Client: Which surface of the target does this nanobody cover?

Consultant: A largely hydrophobic helical face and the neighbouring strand edge of late endosomal/lysosomal adaptor and MAPK and MTOR activator 4. CDR1, CDR2 and some framework lie against the helix, while CDR3 also pairs with the strand.

Client: Here is the target: MLDLDKIENSTGYLVLNEEGAVLSSHGDLQNDEKTANIVFGLVSLVDTVDPAVFPKHGCQKIAIVFDEFSYTICQSNKKIYVVKRWTNGNGGDLIDIGS

And the starting nanobody: EVQLVESGGGLVQPGGSLRLSCAASGRTLGNYILAWYRQAPGKGRELVAGINPGGSTYYADSVKGRFTISRDNAKNTLYLQMNSLRPEDTAVYYCAAFPITVDYPRGEITLRLAYWGQGTLVTVSS

In silico complex, binder last:
């Protein structure tokens, strides 16, 4: 079920524990502790932006969008899943962002 | 469009202090996550400190107790007070602003394309 290797347009992924340590890494993010530290810090800041948005149950989804790539972050089961996606090959997906 | 300009970098002896400023123009930054990053020679860019719209702060373990992030909404300016500086703090320091979009029905937060400054060099050396 958690086959991060088969996510479309994925160029890499990280799995972090709740302390920010890298449990697993792959692709462009293989052994990328610098990116893990950046993402963990941003997740910490986002978690306190609006507590009413993030109820105690369910997946918290955070997206960080750059010009050429994005990170999709999901927190579940005391783990942080980070998927890096290349935006260049799927120009049509930008329509979903606008709706 | 947001433009960010850092200042306050320079050469300082170990144990010294510097205050970095990041002046923003184009938009007020009240709904942005604001952050300071740094990049040492030969290393990747790392998050040093951040502040969210509600005033909560984050600090990297390596700078806790020595650095203080703050902002002045009237001047639309982000600050980093750096005390007890060490040689390993030597880096180019960047200011970053992340616009936030909240999708309340989905419980999702999106940080859009970060605006980055050009950087200011801090050198800590005897």
């Amino acid at each position: 079920m958690l086959d991060l290797d088969k996510i479309e347009n994925s160029t890499g992924y990280l799995v972090l524990n709740e302390e920010g340590a890298v449990l697993s890494s792959h692709g462009d993010l293989q052994n990328d502790e610098k990116t893990a530290n950046i993402v963990f810090g941003l997740v910490s800041l986002v978690d306190t932006v609006d507590p009413a948005v993030f109820p105690k149950h369910g997946c918290q989804k955070i997206a960080i969008v750059f010009d050429e790539f994005s990170y999709t972050i999901c927190q579940s089961n005391k783990k942080i899943y980070v998927v890096k996606r290349w935006t260049n090959g799927n120009g049509g997906d930008l329509i979903d962002i606008g709706s | 469009e947001v433009q960010l300009v850092e200042s306050g970098g320079g050469l300082v002896q170990p144990g010294g202090s510097l205050r970095l400023s990041c002046a923003a123009s184009g938009r007020t930054l009240g709904n942005y996550i604001l952050a300071w990053y740094r990049q040492a020679p030969g290393k990747g860019r790392e998050l040093v400190a951040g502040i969210n719209p509600g005033g909560s702060t984050y600090y990297a373990d390596s700078v806790k107790g020595r650095f203080t992030i703050s902002r002045d909404n009237a001047k639309n300016t982000l600050y980093l007070q750096m005390n007890s500086l060490r040689p390993e703090d030597t880096a180019v320091y960047y200011c970053a602003a992340f616009p936030i979009t909240v999708d309340y029905p989905r419980g999702e937060i999106t940080l859009r394309l970060a605006y980055w400054g050009q950087g200011t060099l801090v050198t800590v050396s005897s």

Consultant: Numbering runs sequentially along each chain, without an antibody scheme. All structures and changes in binding are computed predictions, unconfirmed by measurement.

Client: What does mutating the binder's glycine 50 to tryptophan do?

Consultant: It is predicted to be harmful. Gly50, in CDR2, just grazes target Leu45. With tryptophan there is no reliable pose, perhaps because the ring has no room.

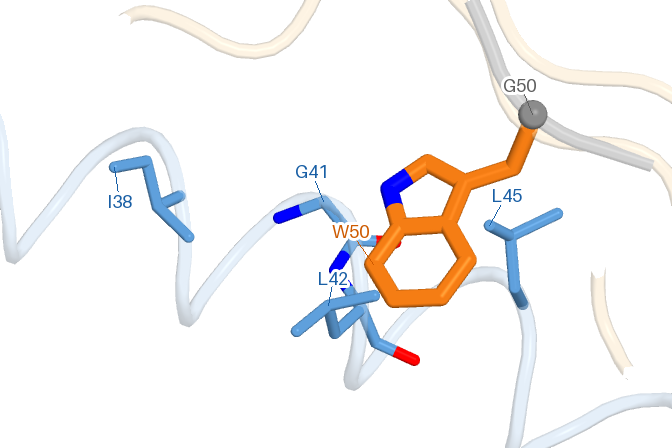
Glycine 50 to tryptophan, overlaid on the earlier pose near target Gly41 and Leu45, with old side chains gray, new ones orange and target residues blue throughout the close-ups. In every panel, a dashed line is a polar contact in that particular model; a bond that most other predictions lack is treated as absent in the text.

Client: And glycine 50 to leucine?

Consultant: That is predicted to be deleterious too. Leucine is smaller than tryptophan and suits hydrophobic surfaces, yet this design cannot be placed confidently either.

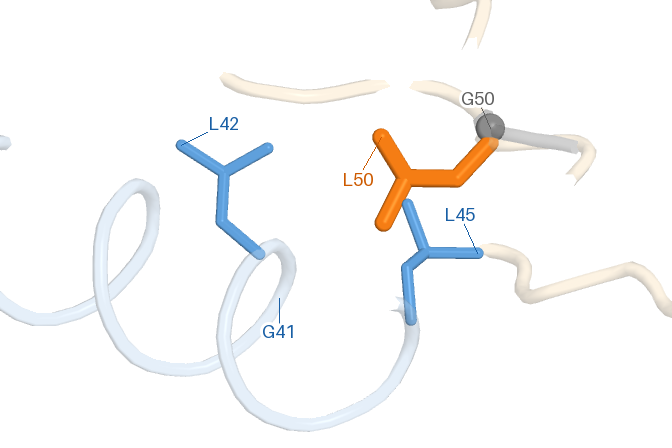
Glycine 50 to leucine, overlaid on the earlier pose near target Gly41, Leu42 and Leu45.

Client: What about glycine 50 to lysine?

Consultant: Again the prediction is harmful, with no dependable pose. Three different chemistries fare alike, suggesting that space is the constraint. Gly50 stays.

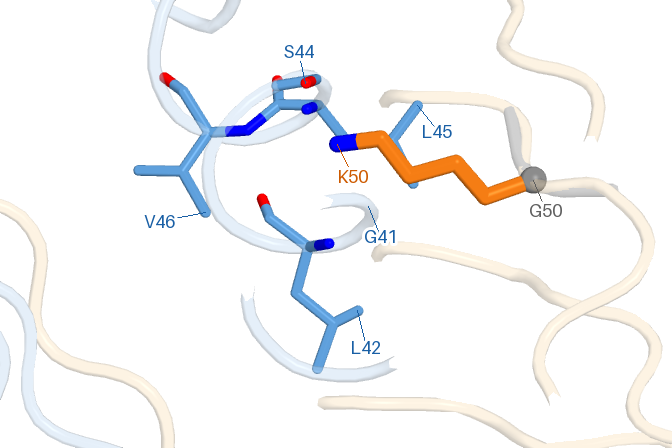
Glycine 50 to lysine, overlaid on the earlier pose near target Gly41, Ser44 and Leu45.

Client: In CDR3, how does isoleucine 109 to leucine fare?

Consultant: It is predicted to be neutral. Both isomers rest against target Val46 and Phe54 and form backbone hydrogen bonds with Lys61 and Ala63, so branching seems to matter little. Ile109 remains.

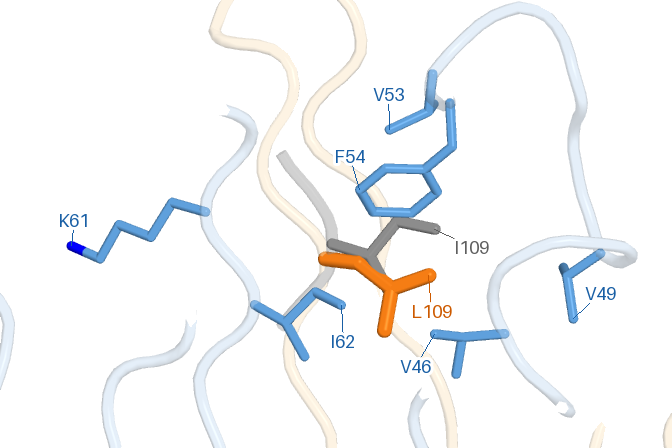
Isoleucine 109 to leucine, with target Val46, Phe54 and Lys61.

Client: Next door, glutamate 108 to methionine?

Consultant: This is predicted to be strongly beneficial. Glutamate lies against target Lys61, while methionine reaches Ala63 as well. A flexible nonpolar chain may suit the lysine's hydrocarbon stem and the alanine's methyl better. This becomes the best design so far.

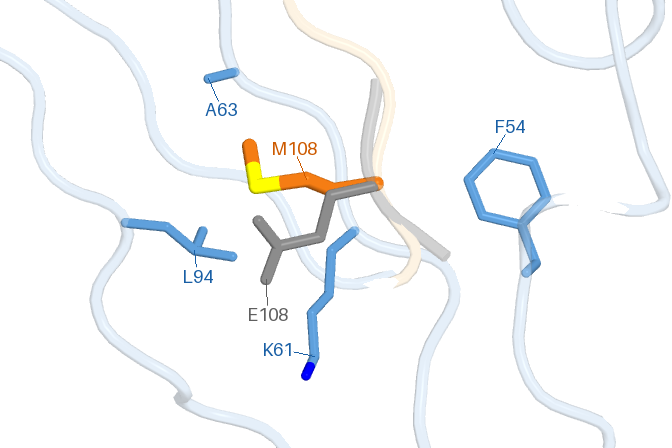
Glutamate 108 to methionine, with target Phe54, Lys61 and Ala63.

Client: On that background, aspartate 103 to threonine?

Consultant: The mutation is predicted to be very harmful and is dropped. Asp103 only brushes target Val53, yet the threonine design has no trustworthy pose. That contact doesn't explain it; possibly aspartate helps shape CDR3.

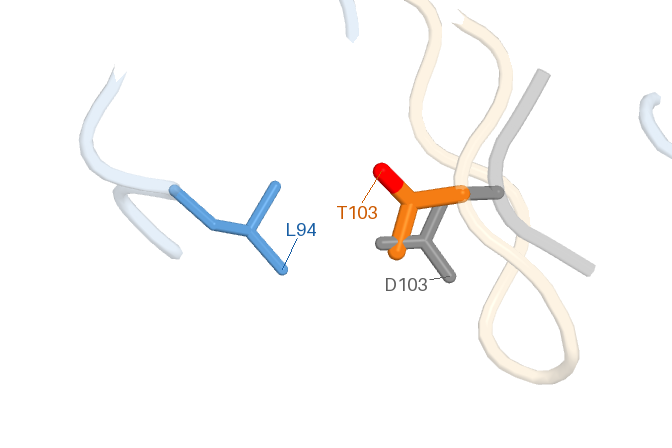
Aspartate 103 to threonine, with target Leu94.

Client: What of arginine 112 to glycine, also in CDR3?

Consultant: It is predicted to be helpful. Arginine leans on target Val65, which glycine hardly reaches, but the binder's Leu113 gains a contact with target Asp67. Glycine may let the loop settle better along the strand. The best design so far now carries Met108 and Gly112.

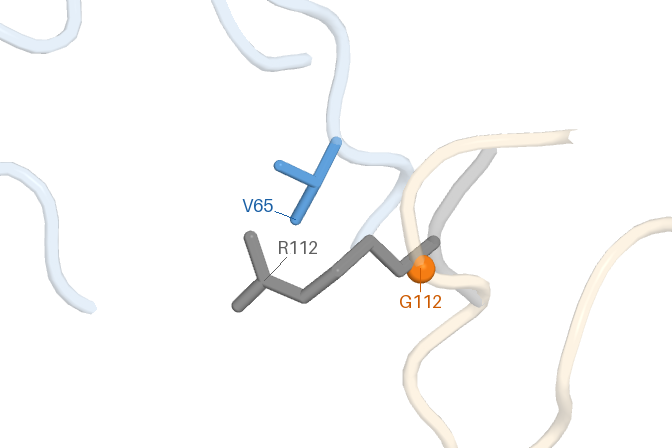
Arginine 112 to glycine, with target Val65.

Client: And tyrosine 104 to phenylalanine, in the same loop?

Consultant: The prediction is strongly deleterious. Tyr104 hydrogen-bonds to target Asp50 and touches Val53. Phenylalanine, lacking the hydroxyl, loses both and merely skims target Pro55, His57 and Cys59. Other contacts rearrange, with gains and losses, so the hydroxyl probably anchors the loop. Tyrosine stays.

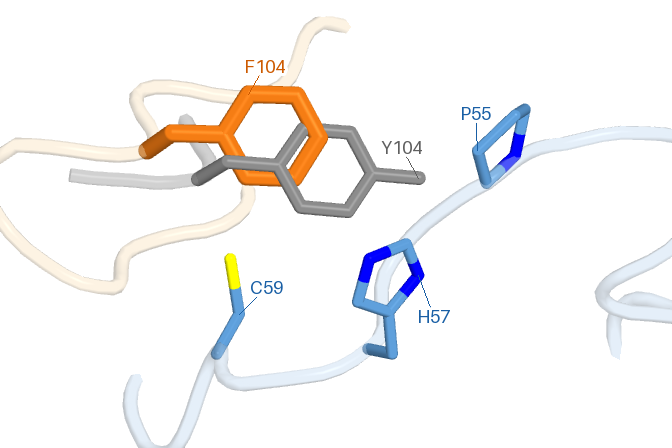
Tyrosine 104 to phenylalanine, with the old binder overlaid on the new pose near target Pro55, His57 and Cys59.

Client: In CDR1, isoleucine 33 to leucine?

Consultant: That is predicted to be harmless, though it isn't carried forward. Leucine keeps target Leu45 but loses Val46. The binder's Leu47 gains target Leu42, while its Tyr58 loses target Phe40. These hydrophobic exchanges may roughly cancel.

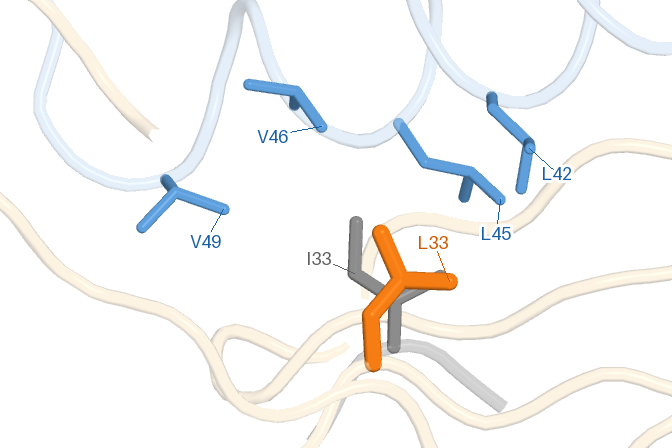
Isoleucine 33 to leucine, with target Leu42, Leu45 and Val46.

Client: Back in CDR3, leucine 111 to tyrosine?

Consultant: A very harmful effect is predicted. Leu111 nestles among target Leu42, Val46 and Ile64, its backbone bonded to Ala63 and Val65. Tyrosine keeps that pairing and adds a hydrogen bond to Leu42's backbone, but trades Val46 for Ile62. The larger, more polar ring probably fits poorly between helix and strand, despite the extra bond.

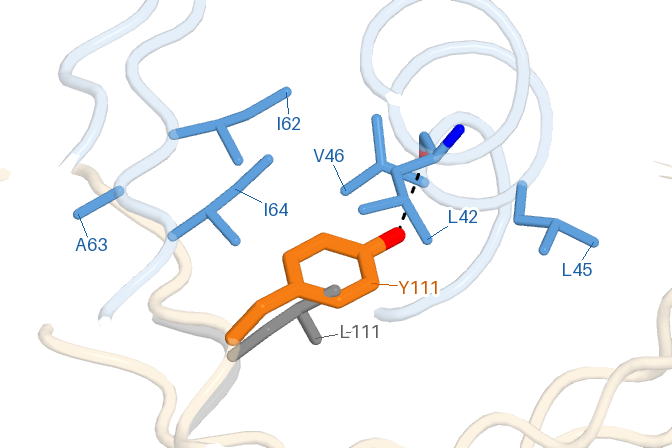
Leucine 111 to tyrosine, with target Leu42, Val46, Ile62 and Ile64.

Client: How about asparagine 52 to valine, in CDR2?

Consultant: It is predicted to be highly deleterious. Asn52 hydrogen-bonds to target Thr48 and the backbone of Leu45. Valine preserves the packing against Leu45 and Val49 but makes neither bond, and the binder's Ser56 loses its own bond to Thr48. Packing apparently cannot replace this polar network.

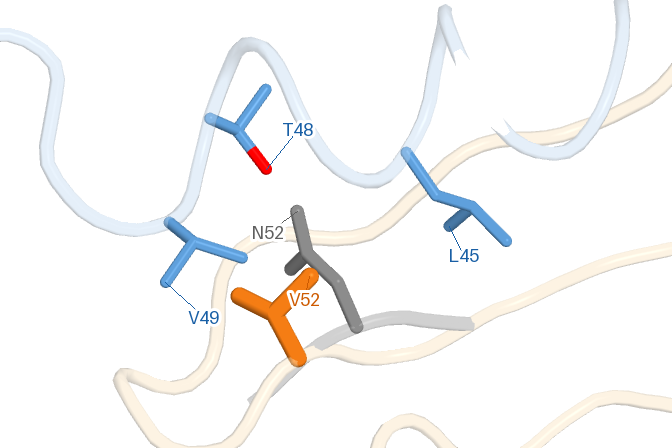
Asparagine 52 to valine, with target Leu45, Thr48 and Val49.

Client: And tyrosine 58 to valine, also in CDR2?

Consultant: This one is predicted to be harmful. The ring spans target Phe40, Gly41 and Leu45, whereas valine reaches only Leu45. A helical glycine leaves a flat patch, which an aromatic ring likely covers better.

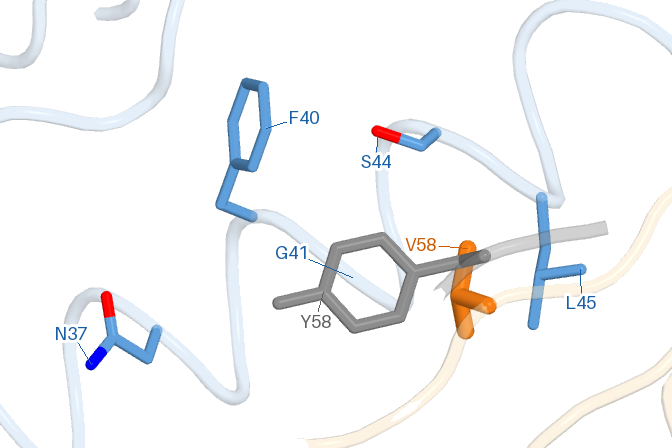
Tyrosine 58 to valine, with target Phe40, Gly41 and Leu45.

Client: What happens with leucine 111 to tryptophan?

Consultant: It is predicted to be severely deleterious. Leucine's seat among target Leu42, Val46 and Ile64 gives way to an uncertain pose. Tryptophan is largely hydrophobic, so bulk is the likely problem.

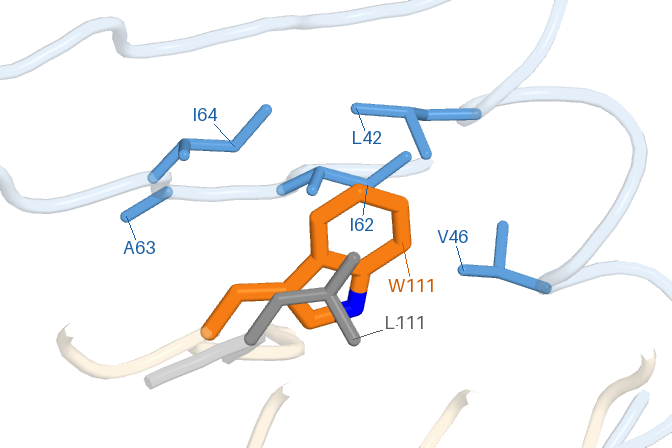
Leucine 111 to tryptophan, with target Leu42, Val46 and Ile64.

Client: And glycine 112 to alanine?

Consultant: The added methyl is predicted to be harmful. Both residues scarcely meet target Val65, although the binder's Tyr58 loses target Phe40. Local contacts explain little, but with arginine and alanine both trailing glycine, backbone freedom may be what counts.

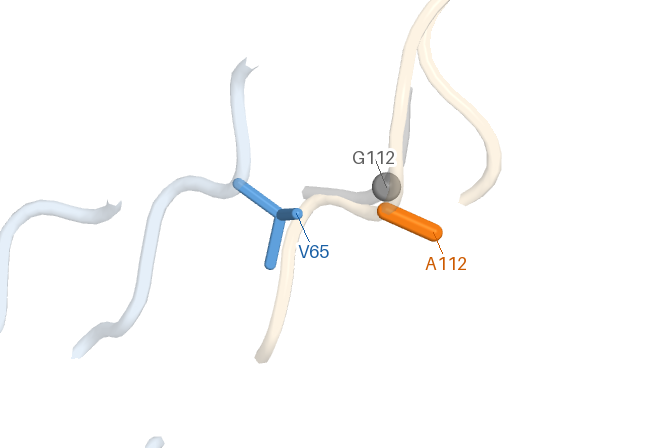
Glycine 112 to alanine, with target Val65.

Client: What about leucine 111 to aspartate?

Consultant: That is predicted to be very harmful, and no reliable pose emerges. Aspartate is near leucine's size, but would put a charge among target Leu42, Val46 and Ile64, where shedding its water is probably costly.

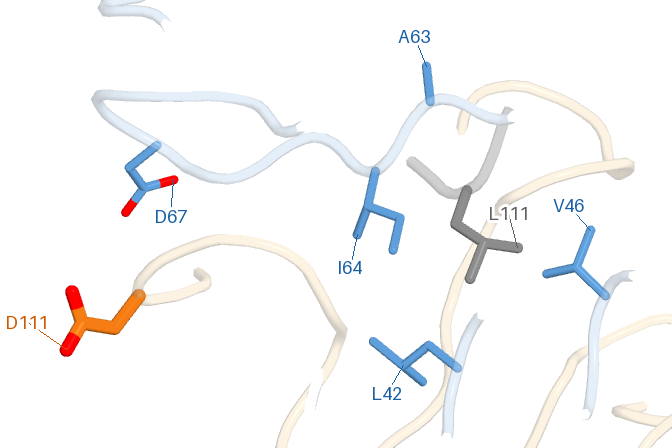
Leucine 111 to aspartate, overlaid on the earlier pose near target Leu42, Val46 and Ile64.

Client: And tyrosine 58 to serine?

Consultant: The predicted effect is deleterious. Like valine, serine keeps target Leu45 and loses Phe40 and Gly41. The bond from the binder's Ser56 to target Thr48 also goes. Polar and nonpolar replacements both fall short, pointing to the ring's reach.

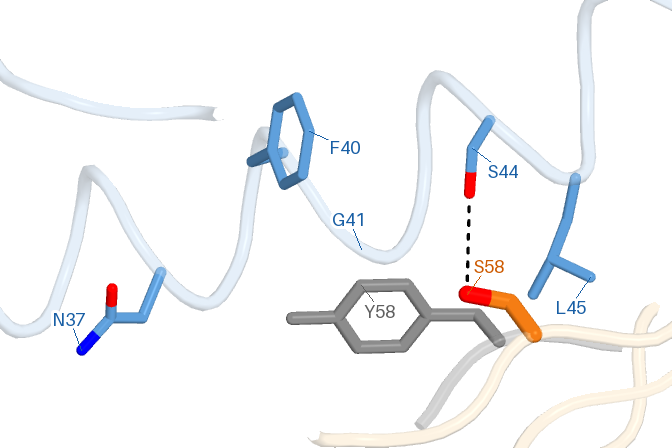
Tyrosine 58 to serine, with target Phe40, Gly41 and Leu45.

Client: Which design is best overall?

Consultant: The one combining glutamate 108 to methionine with arginine 112 to glycine. It is predicted to bind far better than the start, with a confidently modelled interface, although Met108 there touches only target Lys61. Its sequence is: EVQLVESGGGLVQPGGSLRLSCAASGRTLGNYILAWYRQAPGKGRELVAGINPGGSTYYADSVKGRFTISRDNAKNTLYLQMNSLRPEDTAVYYCAAFPITVDYPRGMITLGLAYWGQGTLVTVSS

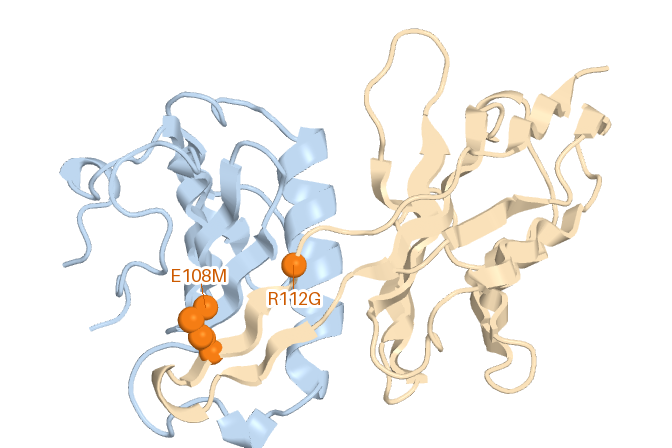
The whole final complex, target pale blue and binder pale orange, with the mutations at 108 and 112 as orange spheres.

Client: So what does this target want from a binder?

Consultant: The predictions favor a CDR3 that pairs its backbone with target Lys61, Ala63 and Val65 while tucking in medium aliphatic side chains: isoleucine or leucine at 109, and leucine at 111. Beside these, they prefer methionine at 108 and glycine at 112.

Over the helical face, they favor isoleucine or leucine at binder position 33, glycine at 50 and tyrosine's ring at 58, with hydrogen bonds from Asn52 to target Leu45 and Thr48, and from Tyr104 to target Asp50. They argue against large side chains at binder position 50, aromatic bulk or negative charge at 111, small residues at 58, threonine for Asp103, and removing the polar groups at 52 and 104.